Designing a nanobody against a pyridoxamine 5'-phosphate oxidase family protein

The nanobody covers a mixed surface on its target, a pyridoxamine 5'-phosphate oxidase family protein from Spirochaetales. The site joins an acidic helix near the N-terminus, part of a strand, and a second helix that runs into a proline-containing loop. All structures and binding outcomes here come from computational prediction, and none has been measured.

Target sequence: MLPKIVLEAWEERQLPFVLTTVASDGVPNSIYVISSGLYEGTDIMIADNYFEKTKANIEGGGKASVLFITTDGRPFQVKGTLTYHDSGPVYTFMRKVTPERFPRRAAVLLHPTEVYSGSERLL

Starting nanobody: EVQLVESGGGLVQPGGSLRLSCVGSGRTFDNYRVGWYRQAPGQEPEFLARIGELGFTKYADSVKGRFTISRDLAKSTVYLQMDYLKPEDTAVYYCNAIFIADGEPAWGQGTQVTVSS

Predicted structure:
């Protein structure tokens, strides 16, 4: 369960924000993300509209982080593990919250394990 | 695409109350950040309140304690309860909605609120 301060910050996130994934050889890949939501109040959902290297890293079961800043300038990093959903309830949620003009190929969930604001650990 | 219609404006005496409604069509509001703004003639638009996709609320200092934003997702409606109205609250009131995945706001046509004896 994400702390309330993190949930409140998520609603104030500036777009785009950054998703970083890691290849099996340890090489990071970072992309800017817009199409996102919070699945069941617990996991960060990101729509796979145009993923390439990021998709390969996810399929490898890699670790990831989301880095965002709030409209009033507070930084947050959410670290966790990713799952990839091209059907089922997470996919349906993604299709509901992502505009139809985007490909909406799949939904990615980040399952949080650590959360930071600057040097302060919040989860 | 959501279309927004504001209602509930009108003429009210100082100290009175009004409840504004912002009704969305085409989509439900559960994936939108919905806010209220107002603009008096010759002035810049002023942020009043918003409610996010998770239901957290935020208010401008100028209306905190007097205005309350709420929503009914089943009716695709966001409300602004305005209490203890003052003449300086006279303005056209607008709602907007930002689809969280898009960032581009949709705006309603506005509803006039006039606070006068």
């Amino acid at each position: 369960m994400l702390p309330k301060i993190v949930l409140e910050a998520w609603e104030e996130r500036q777009l785009p924000f950054v998703l970083t994934t890691v290849a099996s050889d340890g090489v990071p890949n970072s992309i800017y993300v817009i199409s996102s939501g919070l699945y069941e109040g617990t996991d960060i959902m990101i729509a796979d509209n145009y993923f390439e290297k990021t998709k390969a890293n996810i399929e490898g079961g890699g670790k990831a982080s989301v880095l965002f800043i709030t409209t009033d300038g507070r930084p947050f990093q959410v670290k966790g593990t990713l799952t990839y959903h091209d059907s089922g309830p997470v996919y349906t949620f993604m299709r509901k919250v992502t505009p139809e003009r985007f490909p909406r190929r799949a939904a990615v969930l980040l399952h949080p394990t650590e959360v930071y604001s600057g040097s302060e650990r919040l989860l | 695409e959501v279309q927004l219609v504001e209602s509930g404006g009108g003429l009210v005496q100082p100290g009175g109350s009004l409840r504004l409604s912002c009704v969305g069509s085409g989509r439900t509001f559960d994936n939108y950040r919905v806010g209220w703004y107002r603009q008096a003639p010759g002035q810049e638009p002023e942020f009043l309140a918003r409610i996010g996709e998770l239901g957290f609320t935020k208010y401008a200092d100028s209306v905190k304690g007097r205005f309350t934003i709420s929503r009914d997702l089943a009716k695709s409606t966001v409300y602004l309860q305005m209490d203890y109205l003052k003449p300086e609250d006279t303005a056209v009131y607008y709602c907007n909605a930002i689809f969280i995945a898009d960032g581009e706001p949709a705006w309603g046509q506005g509803t006039q609120v006039t606070v006068s004896s």

Residues are numbered sequentially along each chain, with no antibody numbering scheme. At the start, the nanobody's CDR2 loop lies against the target's first helix around Glu11, while CDR1 and CDR3 meet the stretch from Lys96 to Arg101. Each round mutates the parent, meaning the best nanobody so far, and is judged against it.

1. How would you describe the impact of Gly52His/Leu54Phe on binding? Strongly negative, the model predicts. In CDR2, Leu54 rests against target Leu7, Glu11 and Leu38, and Gly52 just grazes Glu11. The variant has no reliable docked structure. Larger rings may crowd this spot, though neither mutation can be blamed separately.

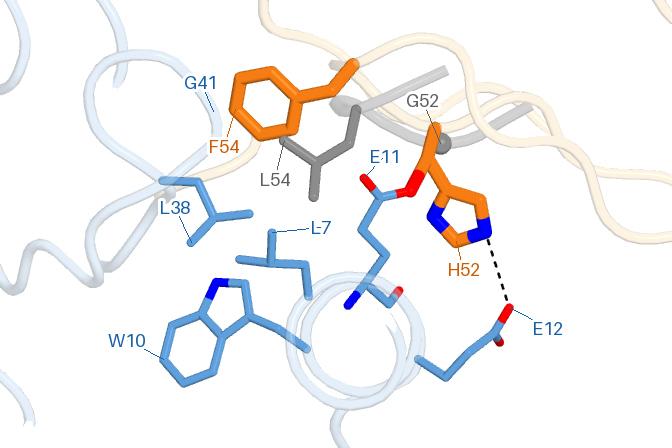
Gly52His/Leu54Phe near target Leu7, Glu11 and Leu38, with old side chains gray, new ones orange and target residues blue. Dashes in these pictures mark polar contacts in a single prediction; the text goes by what most predictions agree on, which may be fewer bonds.

2. In which direction does Arg27Lys/Leu54Met shift affinity? Sharply downward, by prediction. Arg27 in CDR1 hardly reaches target Lys96, so suspicion falls on the better-connected Leu54. Methionine is hydrophobic too, but may lack the branched shape that fits there. The model cannot place this variant with confidence.

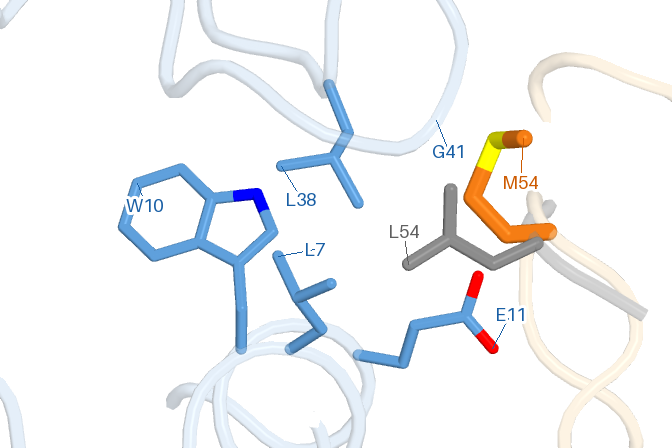
Leu54Met near target Leu7, Glu11 and Leu38.

3. Should Leu54Arg/Phe99Thr be considered a downgrade from the parent? Yes, a predicted downgrade, with no dependable binding geometry. Arginine brings charge to the site beside target Leu7 and Leu38, while threonine removes the CDR3 ring lying on target Val97, Thr98 and Pro99. Either could cost nonpolar contact.

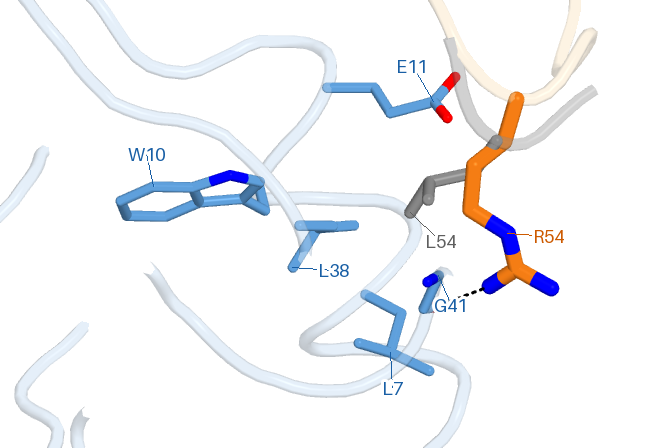
Leu54Arg near target Leu7, Glu11 and Leu38.

4. What does Phe56Lys/Phe99Arg do to the interaction? It loosens it greatly in the prediction. Phe56 in CDR2 covers target Lys4, Leu7, Glu8 and Glu11. Both new side chains are flexible and charged, and probably replace the rings' broad surfaces poorly. No convincing complex emerges.

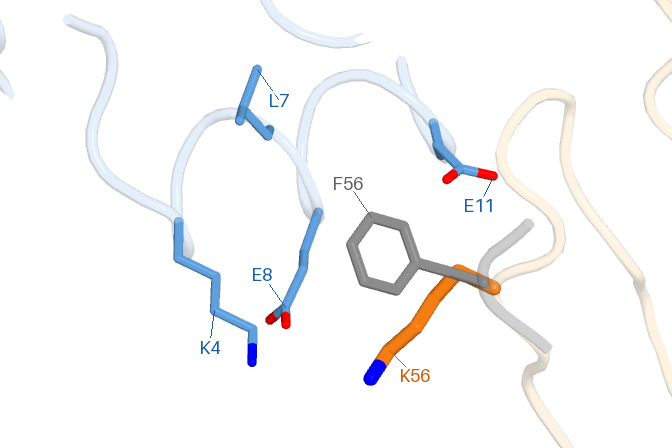
Phe56Lys near target Lys4, Leu7, Glu8 and Glu11.

5. What impact does Phe56His/Ala101Ser have on binding? Negative, most likely. His56 hydrogen-bonds to target Glu11 but loses the phenylalanine's contact with Lys4 and Leu7. In CDR3, where alanine only brushed the target, Ser101 hydrogen-bonds to Ser35 and the Val97 backbone. The lost packing may outweigh these polar gains.

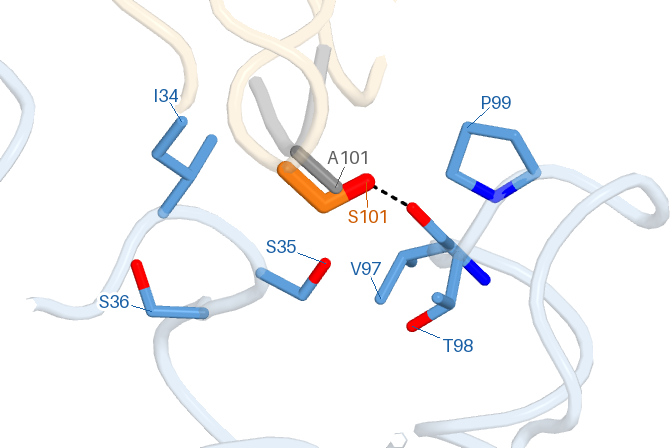
Ala101Ser near target Ser35, Ser36 and Val97.

6. Which way does Glu53Met/Phe56Leu move affinity? Steeply downward, the model suggests, and it finds no trustworthy placement. Methionine cannot keep the salt bridge from CDR2's Glu53 to target Arg13, and leucine offers the first helix less surface than Phe56. Their separate costs are unknown.

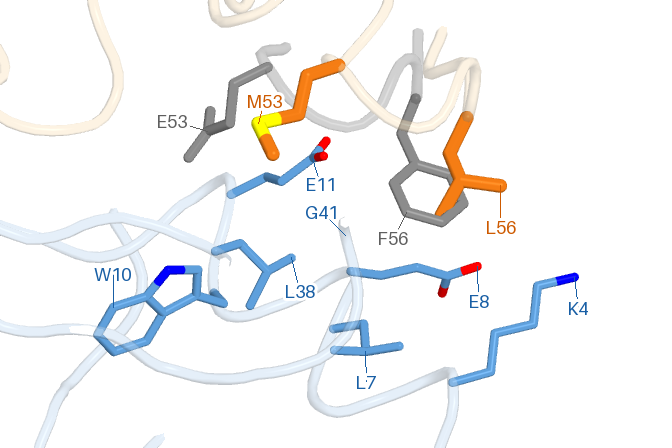
Glu53Met/Phe56Leu near target Lys4, Leu7, Glu8 and Glu11.

7. Is Gly55Gln/Asp102Tyr a downgrade from the parent? Yes, a large one by prediction. Gly55 bonds through its backbone to target Glu11, and a side chain might strain this part of CDR2. In CDR3, tyrosine gives up the Asp102 salt bridge to target Arg101. The variant docks too uncertainly to test either explanation.

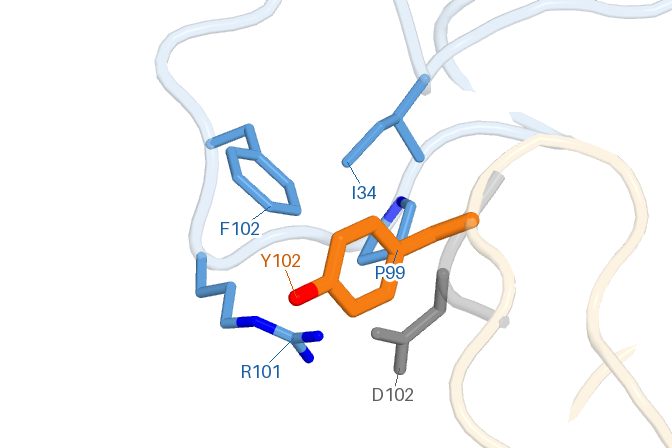
Asp102Tyr near target Ile34, Pro99 and Arg101.

8. What does Phe99His do to the interaction? It tightens it in the model, and this variant becomes the parent. His99 keeps contact with target Pro99 but leaves Val97 and Thr98. Elsewhere, nanobody Arg33 and Glu53 settle against target Glu11, and nanobody Lys58 pairs with target Asp72. A smaller ring may let the whole binder seat better.

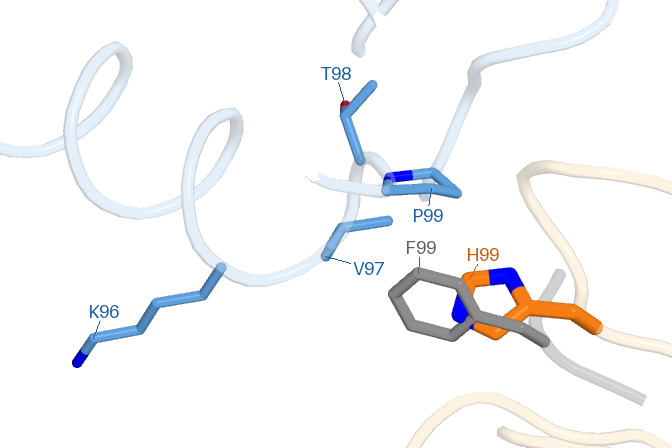
Phe99His near target Val97, Thr98 and Pro99.

9. How does Arg33Tyr/Asp102Val affect binding? Negatively, most likely. Arg33 in CDR1 hydrogen-bonds to the backbone of target Trp10, Glu11 and Arg13, whereas tyrosine bonds only to Arg13. Val102 trades the salt bridge to target Arg101 for contact with Ile34 and Ser35. Nanobody Glu53 also loses its bridge to Arg13, so several losses could contribute.

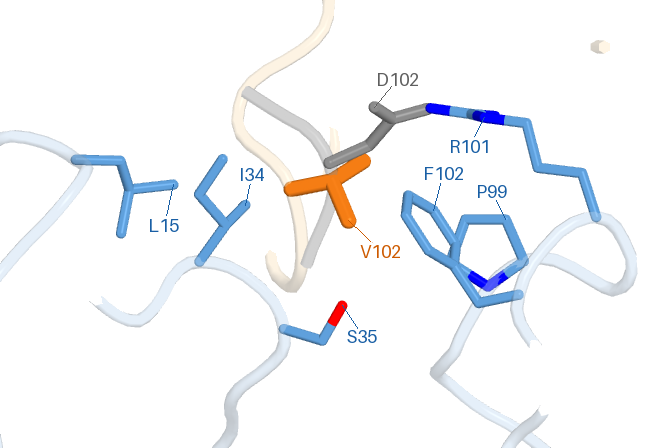
Asp102Val near target Ile34, Ser35, Pro99 and Arg101.

10. In which direction does Leu54Glu/Glu104Tyr shift affinity? Far downward, as computed, with no credible docking. Glu104 in CDR3 only skims target Arg101. The likelier problem is position 54, where an acid would face the target's nonpolar Leu7 and Leu38 and its negatively charged Glu11.

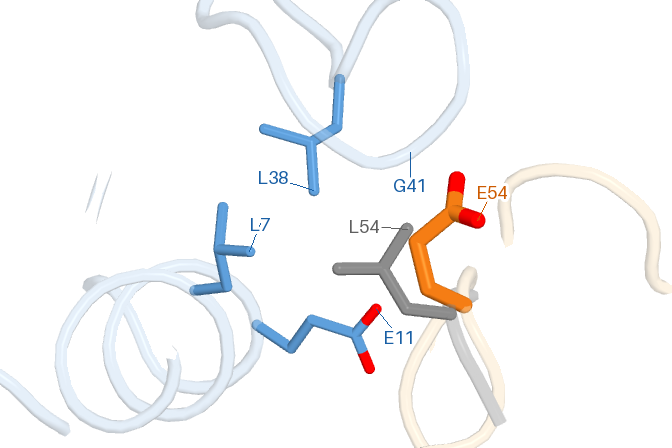
Leu54Glu near target Leu7, Glu11 and Leu38.

11. Should Ile100Gln count as a downgrade from the parent? Yes, the prediction is weaker binding. Ile100 in CDR3 touches target Val97 and bonds through its backbone to Arg13. Glutamine gives up both, instead lying against Arg13 and hydrogen-bonding to the Glu11 backbone. In this parent, that exchange apparently does not pay.

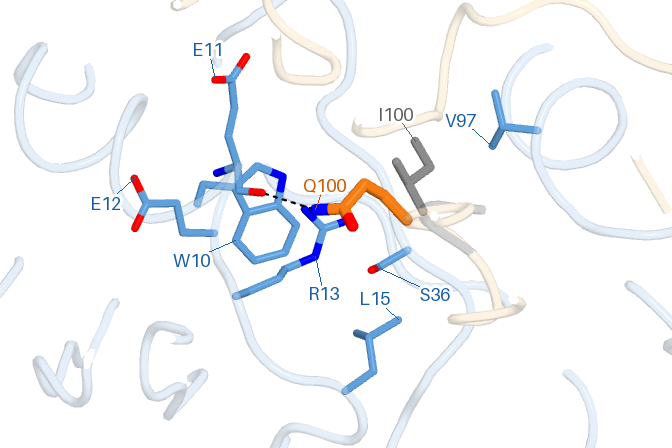
Ile100Gln near target Glu11, Arg13 and Val97.

12. What does Ala101Ser do to the interaction? Nothing notable; predicted binding holds and the parent stays. Alanine here bonds through its backbone to target Ser35, while serine bonds to the backbones of Ser36 and Val97. The exchange looks even, which points toward Phe56His as the cost in round 5.

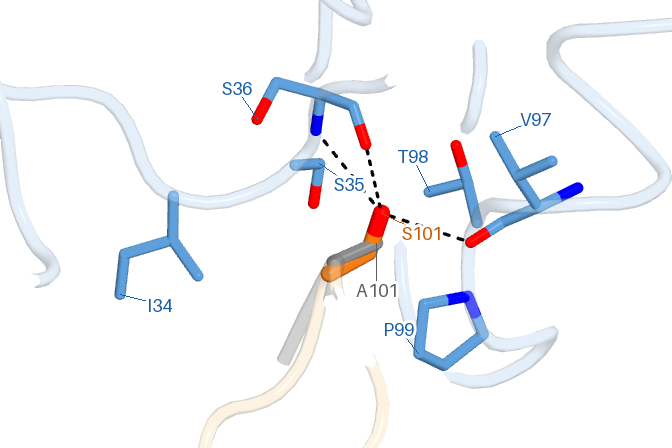
Ala101Ser near target Ser35, Ser36, Val97 and Pro99.

13. How would you describe the impact of Arg33Gly/Ile100Thr? Negative for binding, most likely. Glycine abandons all of Arg33's hydrogen bonds to the target backbone. Thr100 keeps its backbone bond to target Arg13 but no longer reaches Val97. Both shorter residues shed contacts, so both may share the cost.

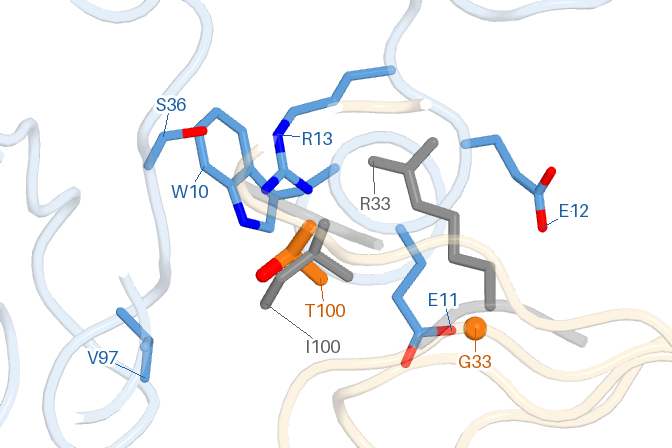
Arg33Gly/Ile100Thr near target Trp10, Glu11, Arg13 and Val97.

14. Which way does Arg33Gly/Ala101Phe move affinity? Sharply downward, the model indicates, leaving no reliable complex. Arg33's bonds are again forfeited, and a large ring must now fit where Ala101 sits against target Ser35 and Val97. Crowding could explain why this pair fares worse than the previous one.

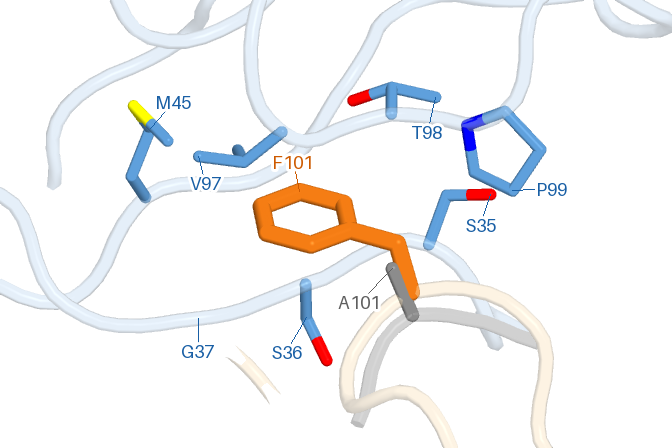
Ala101Phe near target Ser35, Ser36 and Val97.

15. Is Arg33Ala/Phe56Ser a downgrade from the parent? Yes, a severe one in the prediction. Alanine cannot reproduce Arg33's hydrogen bonds around target Glu11, and serine is too small to span Lys4, Leu7 and Glu8 as Phe56 does. Losing both probably explains why the model cannot settle on a placement.

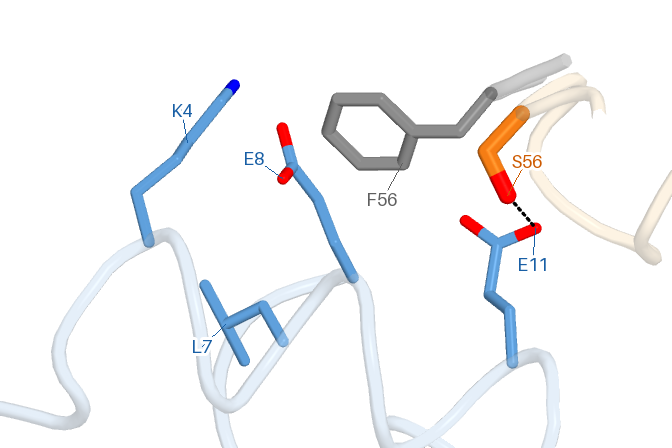
Phe56Ser near target Lys4, Leu7, Glu8 and Glu11.

16. What does Arg27Ser do to the interaction? Nothing notable in the model, so the parent is kept. Neither arginine nor serine makes lasting contact with the target from this CDR1 position. That tolerance strengthens the suspicion that Leu54Met caused the drop in round 2.

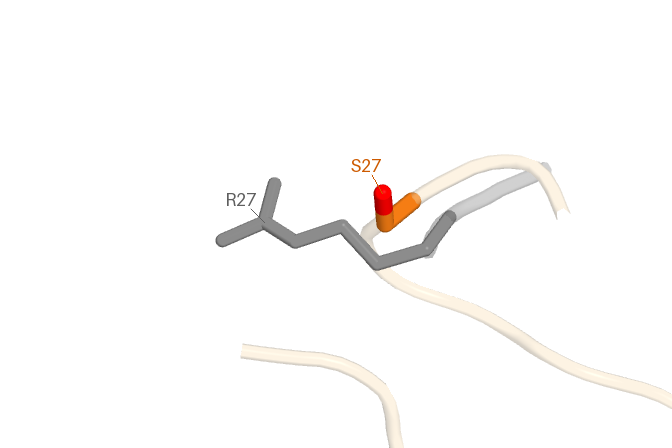
Arg27Ser, with no target residue close enough to be drawn.

17. What impact does Asn31Tyr/Ala101Ser have on binding? Positive, most likely, and both mutations pass into the new parent. In CDR1, Asn31 touches only target Val97, while tyrosine also covers Lys96. Ser101 again bonds to the target's Ser36 and Val97 backbones. Since Ala101Ser alone changed little, the tyrosine's broader surface probably supplies the gain.

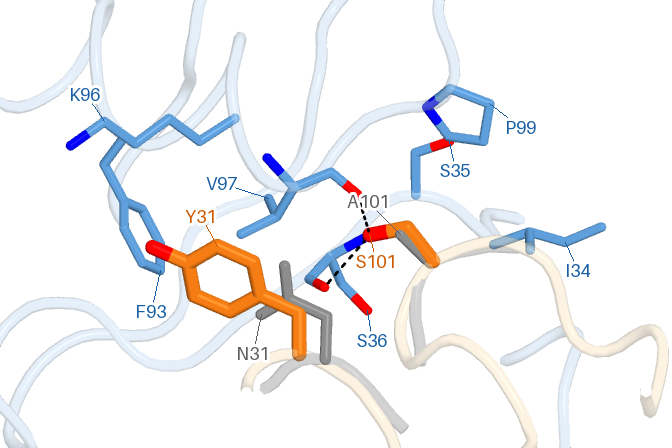
Asn31Tyr/Ala101Ser near target Ser35, Ser36, Lys96 and Val97.

18. In which direction does Arg27Ser/Asp102Val shift affinity? Upward, by prediction, and the pair is carried forward. Val102 stays on target Pro99 and adds Ile34 and Ser35, while nanobody Glu104 takes over the salt bridge to Arg101. Nanobody Glu53 loses its bridge to target Arg13. Ser27 remains out of contact and was neutral alone, so valine probably helps, making Arg33Tyr the likelier liability in round 9.

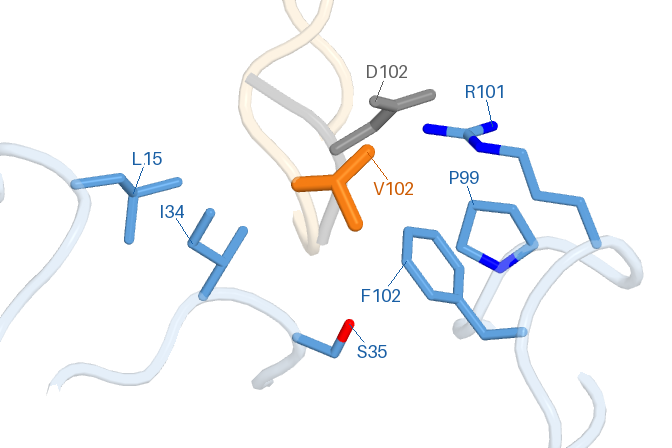
Asp102Val near target Ile34, Ser35, Pro99 and Arg101.

19. Should His99Leu/Ile100Gln be considered a downgrade from the parent? No, a predicted upgrade, and both are kept. Leu99 rests on target Pro99 as histidine did. Gln100 leaves Val97 and bonds to the target's Glu11 backbone, this time retaining its backbone bond to Arg13. Nanobody Tyr31 gains target Phe93, and nanobody Arg33 forms a salt bridge with Glu12. Ile100Gln alone hurt an earlier parent, so the benefit may come from leucine or from the changed surroundings.

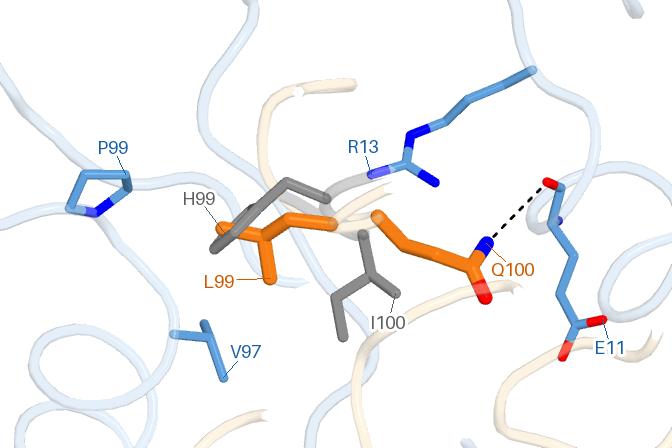
His99Leu/Ile100Gln near target Glu11, Arg13, Val97 and Pro99.

The round 19 design is the best overall, with a confidently modelled interface and far better predicted binding than the start. It carries Arg27Ser/Asn31Tyr/Phe99Leu/Ile100Gln/Ala101Ser/Asp102Val.

Final nanobody: EVQLVESGGGLVQPGGSLRLSCVGSGSTFDYYRVGWYRQAPGQEPEFLARIGELGFTKYADSVKGRFTISRDLAKSTVYLQMDYLKPEDTAVYYCNAILQSVGEPAWGQGTQVTVSS

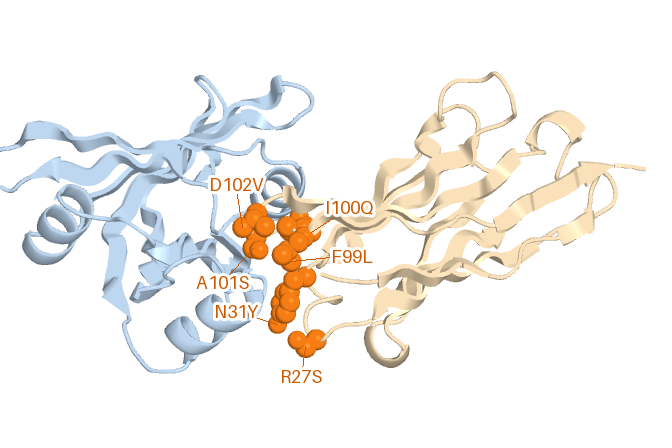
The whole final complex, with the target pale blue, the nanobody pale orange and side chains that differ from the start as orange spheres.

What does this target want from a binder? On its first helix, the predictions favor keeping the nanobody's branched, nonpolar Leu54 against Leu7 and Leu38, and its aromatic Phe56 across Lys4, Leu7 and Glu8. They also favor the long, basic Arg33, which bonds to the target's Glu11 backbone and joins nanobody Arg50 in pairing with Glu12. Every variant replacing Leu54, Phe56 or Arg33 fares worse, although each carries a second mutation.

Across the rest of the site, the predictions favor a broad tyrosine at nanobody position 31 over target Phe93, Lys96 and Val97, and histidine or leucine at 99 against target Pro99. Position 101 suits a small alanine or serine. Position 102 suits a compact, nonpolar valine beside target Ile34 and Pro99, with nanobody Glu104 meeting Arg101. Glutamine at 100 is favored only alongside the other late changes. The computed outcomes argue against charge at nanobody positions 54 or 56, shortening Arg33, and added bulk at 52, 55 or 101.